A protein surface that mixes exposed aromatic rings with arginines and lysines poses a double problem: a partner must cover the rings without leaving charges and polar groups stranded away from water. The target here, bacterial very short patch repair endonuclease, presents such a surface to a 65-residue minibinder with two helices.

Target sequence: MSRQRTANTAPETRLRKLLHARGLRFRTEYVVDGLPRRRVDIVFTRVRLAVLVDGCFWHGCPEHCVTPKSNTAWWTAKIQTNRQRDRDTDARLAALGWSVLRIWEHTPPESAADTVERAYRALID

Starting binder: MPESRAERKERELREIRAELAEIIDDIVNLEAFVRNEGSDVFARNARAQLALDAKTAREYLEVAR

The two are predicted to dock like this:
């Protein structure tokens, strides 16, 4: 589940379009040297900013974390595994010199773009 | 001591094997939701993840060749 991140979702695509319209230049579905099989949704290589768009369903969103009544133990364990992998990914990216920004899929695209641009601008300074 | 090339490849294959096992477990559990849940939010997310899991498994099998 967390091995490959869902790519090209509608919220992620909307975010990319907004960032592009703001004149920001980035790479998508990027694999950082030294961290194989951990694709990053959006990266700004110049400033080493990694942006991950987390699906509310799979990554334990506080507002939308839903556990179905059937097979509850499997779902609980799956979400915890995804959270652990997220923490591992963040730590490994930081150790490789990257700044990490996680944005929930439910975040309105304009707000998400504001957050990303602010983070990017802070790293230029 | 730095990891040798052979040791790195062996570790990577173990990682890929474990990741494929997780994908198989996902498929088994998600397919049951898809079959039983119709069009609710769980079934939609499960269908999307099944498609991604199949793509990921094919990519990992190519790396392991």
């Amino acid at each position: 589940m967390s091995r490959q991140r869902t790519a090209n979702t509608a919220p992620e695509t909307r975010l990319r379009k907004l960032l592009h319209a703001r004149g920001l230049r980035f790479r998508t579905e990027y694999v950082v040297d030294g961290l194989p099989r951990r694709r990053v949704d959006i990266v700004f290589t110049r400033v080493r900013l990694a942006v991950l768009v987390d699906g509310c369903f799979w990554h334990g969103c506080p507002e939308h974390c839903v556990t179905p009544k059937s097979n509850t133990a499997w779902w609980t364990a799956k979400i915890q595994t995804n959270r652990q992998r997220d923490r591992d990914t963040d730590a490994r990216l930081a150790a490789l010199g990257w700044s990490v920004l996680r944005i929930w899929e439910h975040t309105p695209p304009e707000s998400a773009a504001d957050t990303v641009e602010r983070a990017y601008r802070a790293l230029i300074d | 001591m730095p990891e040798s090339r052979a040791e790195r490849k062996e570790r990577e294959l173990r990682e890929i094997r474990a990741e494929l096992a997780e994908i198989i477990d996902d498929i088994v559990n998600l397919e049951a939701f898809v079959r039983n849940e119709g069009s609710d939010v769980f079934a939609r997310n499960a269908r999307a993840q099944l498609a991604l899991d199949a793509k990921t498994a094919r990519e990992y099998l190519e790396v392991a060749r």

Initially, binder L30, F33 and F42 lie against a patch formed by target F57, W58, W74 and W75, while the binder's acidic residues pair with target R3, R37, R39 and K78. All structures are predictions, and every change in binding is a model's assessment of them rather than a measurement. Each step modifies the template, the best design so far.

## Step 1: positions 26 and 49

D26A with Q49S is predicted to impair binding. In the template, binder D26 forms a salt bridge with target K78, and binder Q49 rests against target M1 and W58. Shorter side chains probably give up these interactions, although the variant cannot be placed reliably on the target.

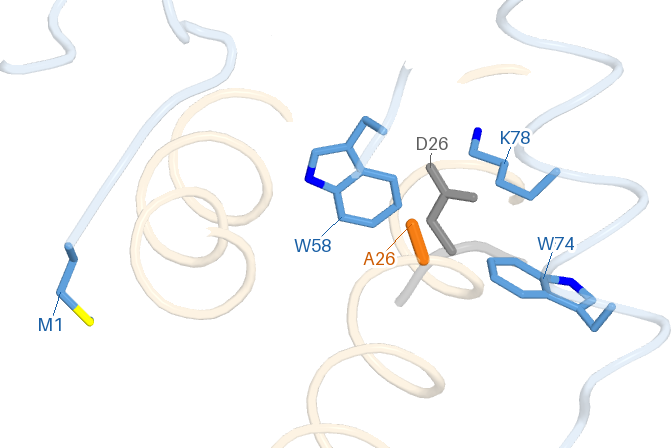
D26A beside target M1, W58, W74 and K78, with the old side chain gray, the new one orange and target residues blue. Dashes in these pictures mark polar contacts in a single prediction; only those that persist from model to model count as bonds in the text.

## Step 2: positions 26, 29 and 59

Together, D26Q, N29Y and E59Q are predicted to impair binding severely. The glutamines remove charges that pair with target K78 and R39, and tyrosine replaces a small amide hydrogen-bonded to target N71. Lost charge or added bulk could be responsible, but no dependable complex emerges to distinguish them.

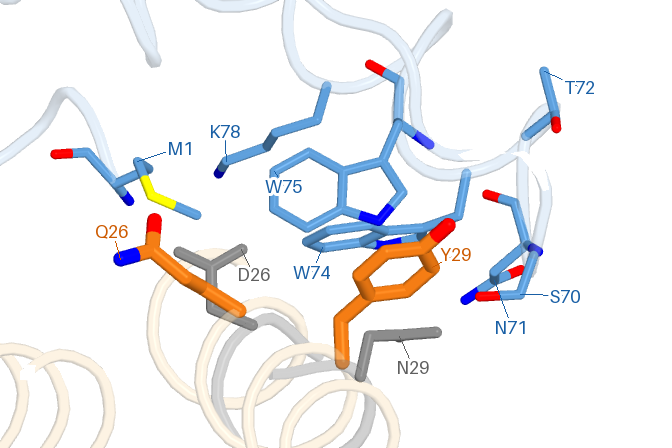
N29Y and D26Q, overlaid on the template's pose, near target N71, W74, W75 and K78.

## Step 3: positions 23 and 29

I23T with N29H leaves predicted binding essentially unchanged. Binder I23 only grazes target R3, and threonine finds no lasting partner. Histidine preserves the contacts with target N71 and W74 and adds W75. As the binder shifts, its E22 gains a salt bridge to target K78 while its E19 loses one to target R37, so gains and losses may cancel. The starting design remains the template.

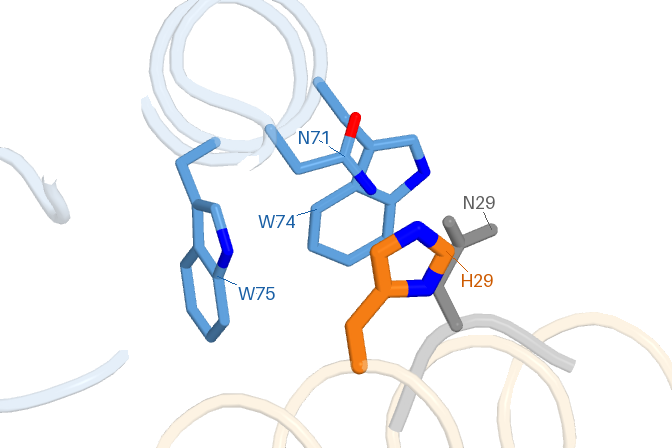
N29H with target N71, W74 and W75.

## Step 4: positions 22 and 49

The pair E22Q and Q49F is predicted to impair binding. The first removes the charge facing target R3; the second puts a rigid ring where glutamine lies against target M1 and W58. Crowding is conceivable, but the variant's position is too uncertain to tell.

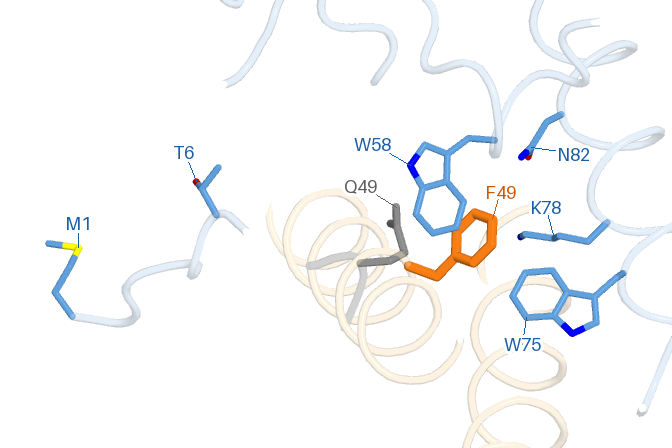
Q49F amid target residues including M1, W58, W75 and K78.

## Step 5: positions 29 and 42

N29H combined with F42N is predicted to improve binding. Histidine lies against target N71, W74 and W75, without the former hydrogen bond to N71. Binder F42 touches target F57, V66, P68 and W75, whereas asparagine keeps only F57.

The smaller residue may let the binder settle differently: its E22 now pairs with target K78, its D26 reaches target W58, and its E37 hydrogen-bonds to the backbone of target K69. Both substitutions enter the template.

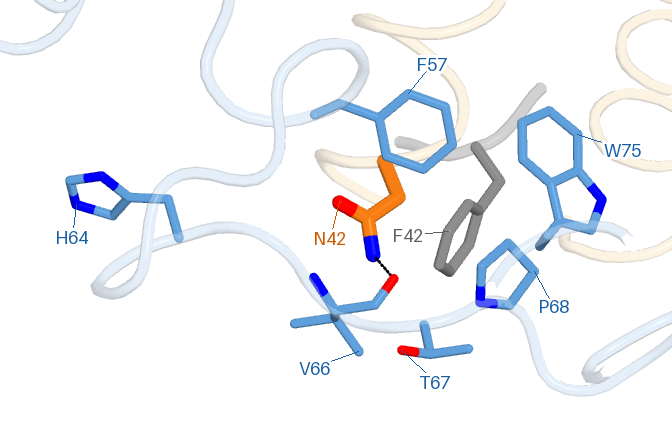
F42N near target F57, V66, P68 and W75.

## Step 6: positions 19, 29 and 53

E19Y, H29E and D53N are predicted to impair binding greatly. Binder E19 gives up the charge that pairs with target R37, and a carboxylate replaces the histidine against target W74 and W75. Either seems costlier than altering binder D53, which merely brushes target W58, but there is no trustworthy structure to confirm this.

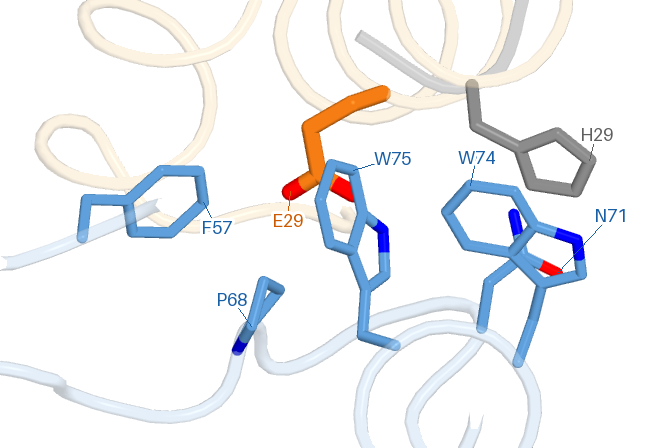
H29E, overlaid on the template's pose, near target N71, W74 and W75.

## Step 7: positions 1, 29 and 42

M1P, H29N and N42F are jointly predicted to impair binding. Binder position 1 has no stable contact in either form. The restored asparagine hydrogen-bonds to target N71, and phenylalanine again covers target F57, V66 and P68. However, the binder moves, separating its D26 from target W58 and its E37 from target K69, which may outweigh the local gains.

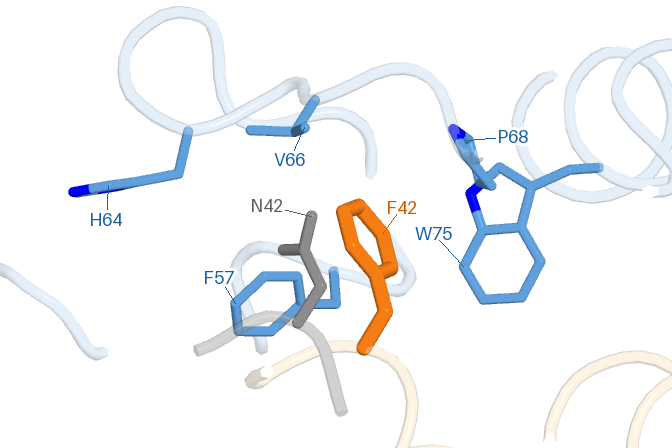
N42F beside target F57, V66, P68 and W75.

## Step 8: positions 22 and 52

E22N with L52M is predicted to impair binding sharply. Binder E22 bridges to both K78 and R85 of the target, a role that short, neutral asparagine cannot fill, while binder L52 touches only target A7. The lost charge is the likelier cause, though the variant has no reliable placement.

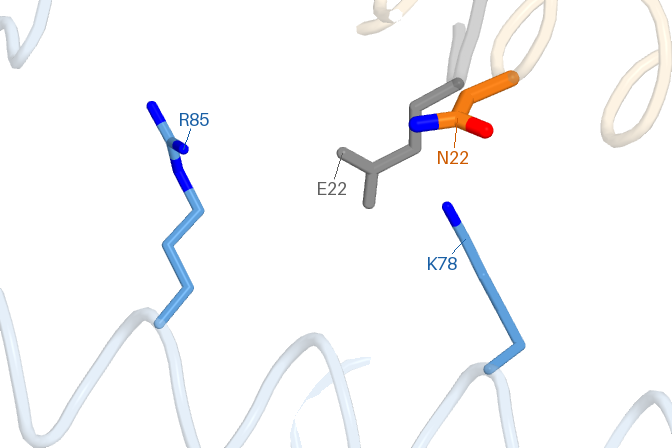
E22N with target K78 and R85.

## Step 9: position 42

On its own, N42F is predicted to impair binding. The ring meets target V66 and P68 in place of asparagine's partner, F57. In the shifted complex, binder D26 leaves target W58, and binder H29 leaves target N71 and W75. A larger hydrophobic group can apparently make local contacts at the expense of the overall fit.

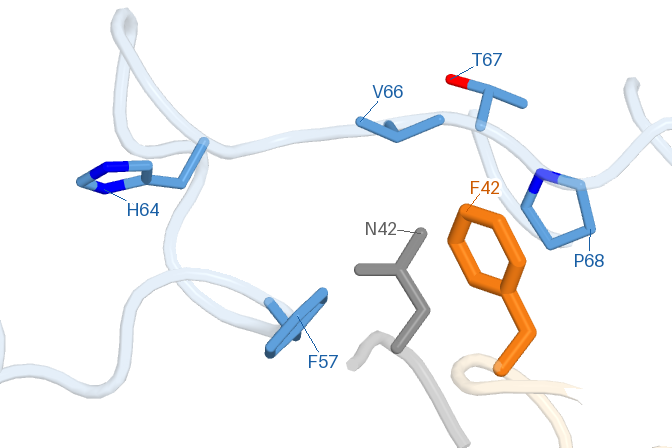
N42F near target F57, H64, V66 and P68.

## Step 10: position 49

Q49S is predicted to impair binding. Like glutamine, serine lies against target W58, and it even adds a hydrogen bond there. Elsewhere, binder E19 loses its packing against target R37. These contacts do not clearly explain the result, and glutamine stays.

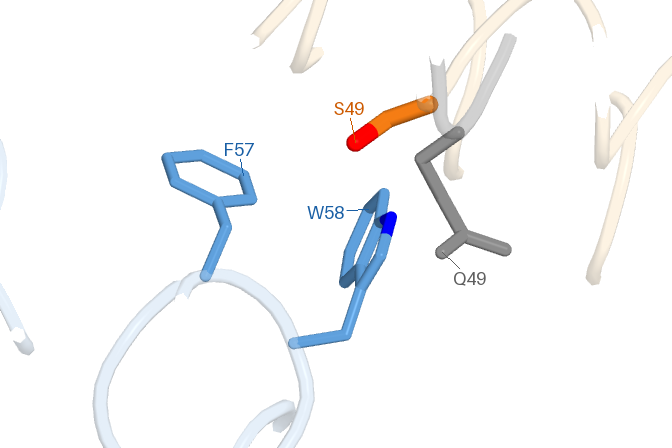
Q49S with target F57 and W58.

## Step 11: position 45

N45D is predicted to improve binding greatly. Asparagine only skims target F57 and E105; aspartate settles against F57, and binder E37 gains a hydrogen bond to target S70, although binder H29 loses touch with target N71. The new charge also sits near target E105, which should repel it, so the contacts explain the size of the gain poorly. D45 joins the template.

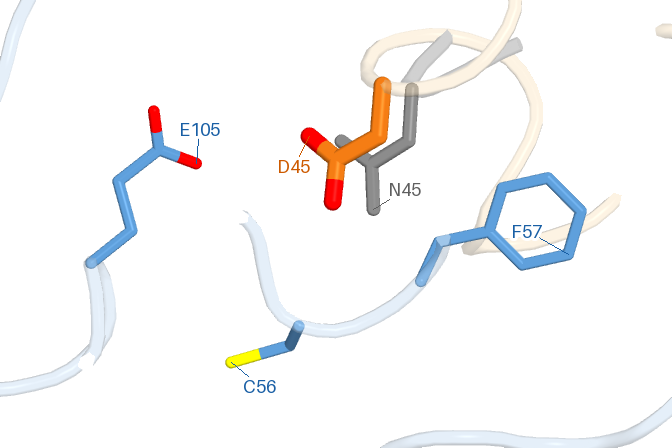
N45D with target C56, F57 and E105.

## Step 12: positions 42 and 45

N42Y and D45E together are predicted to impair binding severely. Tyrosine keeps contact with target F57 and exchanges a backbone hydrogen bond at target V66 for one at H64. Glutamate retains aspartate's charge but hardly reaches target F57 and W58. The binder shifts and its D26 leaves target W58, suggesting that this region accommodates longer side chains badly.

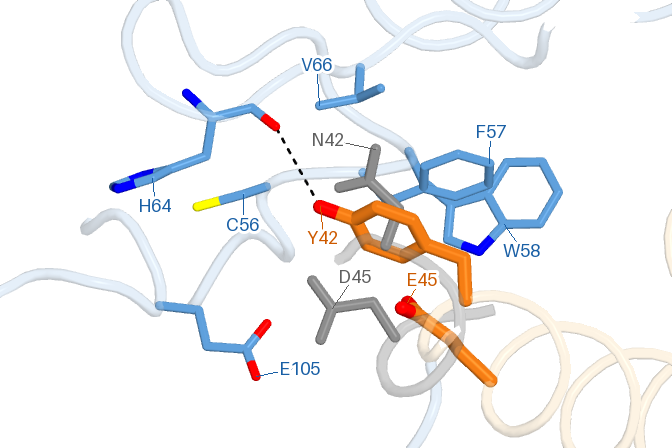
N42Y and D45E near target F57, W58, H64, V66 and E105.

## Step 13: position 37

The single substitution E37Q is predicted to impair binding strongly. From the binder's loop, E37 hydrogen-bonds to the backbone of target K69 and S70 and to the S70 side chain. Glutamine has a similar shape but is a weaker acceptor, which may explain why no convincing complex forms in the model.

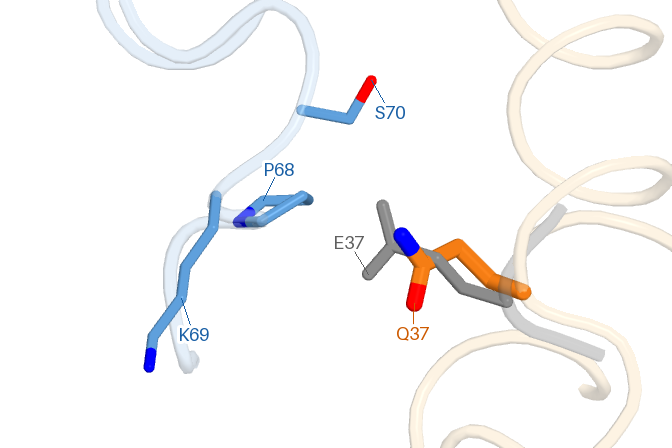
E37Q with target P68, K69 and S70.

## Step 14: positions 39 and 45

S39G with D45N is predicted to impair binding greatly. Binder S39 has no persistent target contact, though glycine could loosen its loop. D45N removes the carboxylate beside target F57, reversing step 11, and is the more probable cause. The variant's own contacts cannot be assigned with confidence.

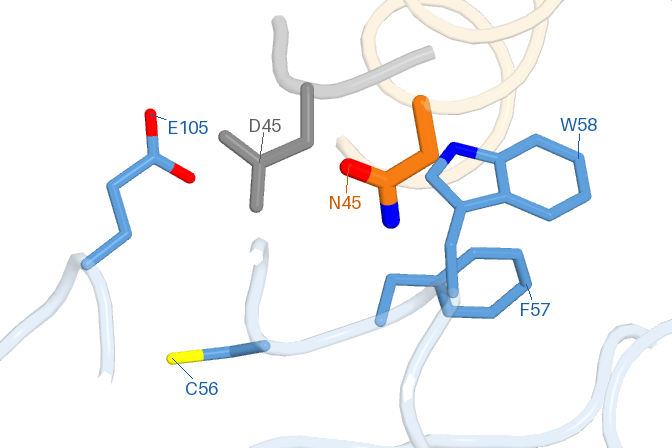
D45N with target C56, F57, W58 and E105.

## Step 15: positions 33, 36 and 61

F33Y, N36D and L61R are predicted to improve binding. Tyrosine retains phenylalanine's contact with target P68 and adds F57, while binder positions 36 and 61 make no steady contact before or after. Binder D45 gains contact with target G55 and a hydrogen bond to the backbone of target W58, though hydrogen bonds from binder H29 to target W74 and from binder E37 to the target's S70 side chain disappear.

Fuller coverage of the aromatic patch is a plausible cause, but no substitution is tested separately. All three pass into the template.

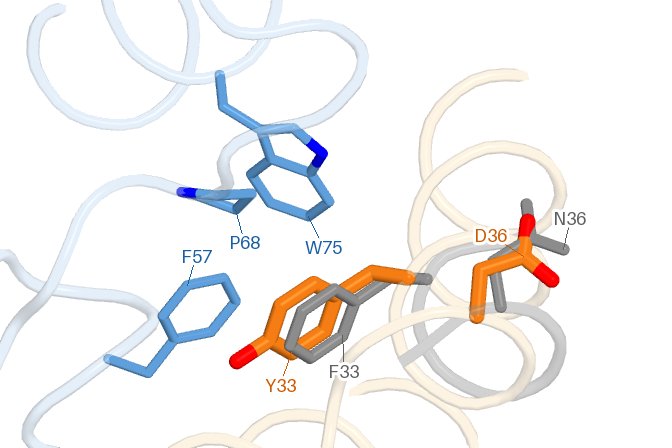
F33Y and N36D with target F57, P68 and W75.

## Step 16: positions 42 and 46

N42S with A46W is predicted to impair binding sharply. Both template residues rest on target F57, and neither replacement holds a contact. The binder shifts, and its D45 loses a hydrogen bond to the backbone of target F57. Tryptophan may be too large for alanine's space, although serine could also contribute.

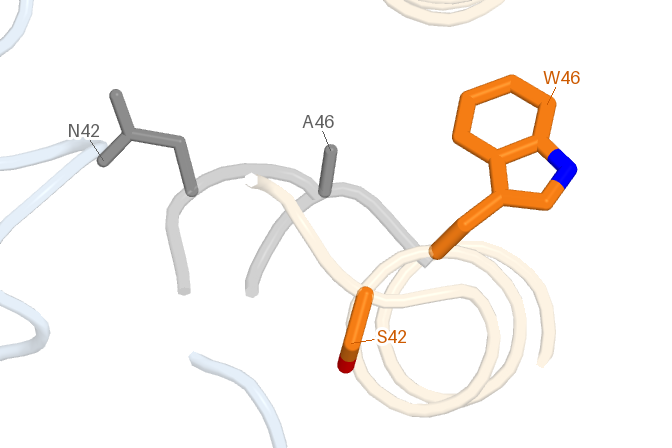
N42S and A46W, with the earlier binder overlaid on the new pose and no target residue near enough to draw.

## Step 17: positions 15 and 29

In combination, E15Y and H29R are predicted to impair binding severely. Tyrosine touches target R37 but cannot replace glutamate's salt bridge, and binder E19 loses its bridge to the same residue. Arginine keeps histidine's partners, target N71, W74 and W75, but brings positive charge toward a basic surface. Poorer charge matching could thus arise from either substitution.

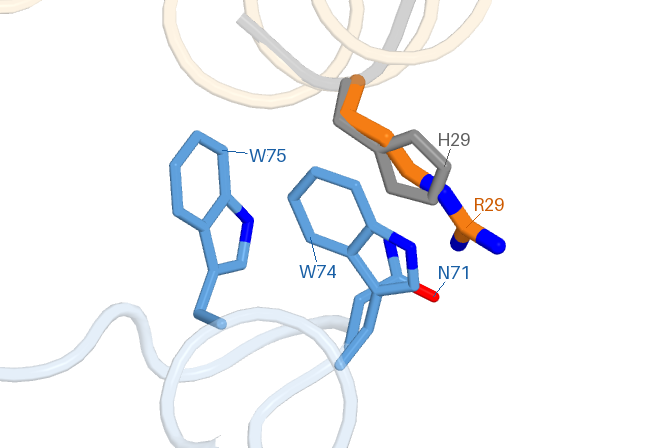
H29R with target N71, W74 and W75.

## Step 18: position 26

D26L alone is predicted to impair binding greatly. Aspartate lies against target W58 and pairs with target K78; leucine instead meets target W74 and W75. The binder moves, breaking the salt bridges from its E15 to target R37 and from its E22 to target K78. Hydrophobic contact appears to be a poor exchange for a charge that helps align the helix.

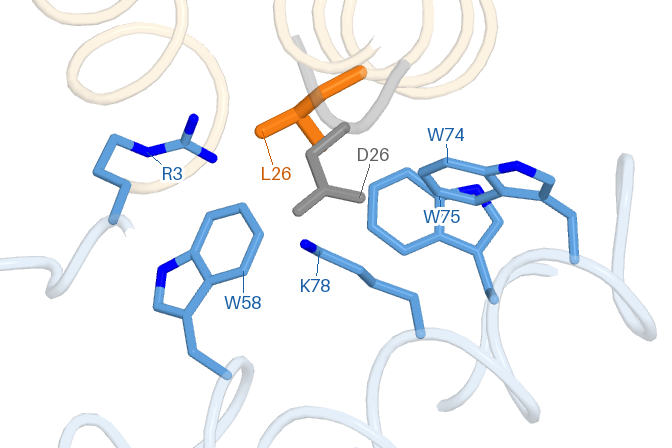
D26L near target R3, W58, W74, W75 and K78.

## The resulting design

The best design is the template from step 15, carrying N29H, F33Y, N36D, F42N, N45D and L61R. Together these are predicted to improve binding greatly over the start, and the interface is modelled with confidence.

Final binder: MPESRAERKERELREIRAELAEIIDDIVHLEAYVRDEGSDVNARDARAQLALDAKTAREYREVAR

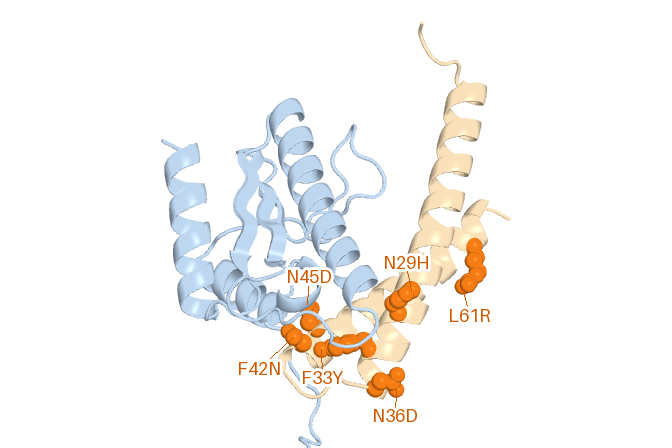
The final complex, with the target pale blue, the binder pale orange and side chains that differ from the start shown as orange spheres.

## What the target asks of a binder

The predictions favor carboxylates facing the target's basic residues: binder E15 and E19 at target R37, binder E22 and D26 at target K78, and binder E59 at target R39. Two more accept backbone hydrogen bonds, binder E37 from target K69 and S70, and binder D45 from target C56, F57 and W58. The evidence is most direct for binder D26, E37 and D45, each tested alone.

Over the aromatic patch, the favored binder places the rings of H29 and Y33, hydrophobic L30, small A46, and the amides N42 and Q49. Single substitutions favor asparagine over phenylalanine at binder position 42 and glutamine over serine at 49. The predictions argue against neutralizing the interface acids or adding bulk at binder positions 42, 45 and 46, where compact side chains appear to let both helices sit well on the target.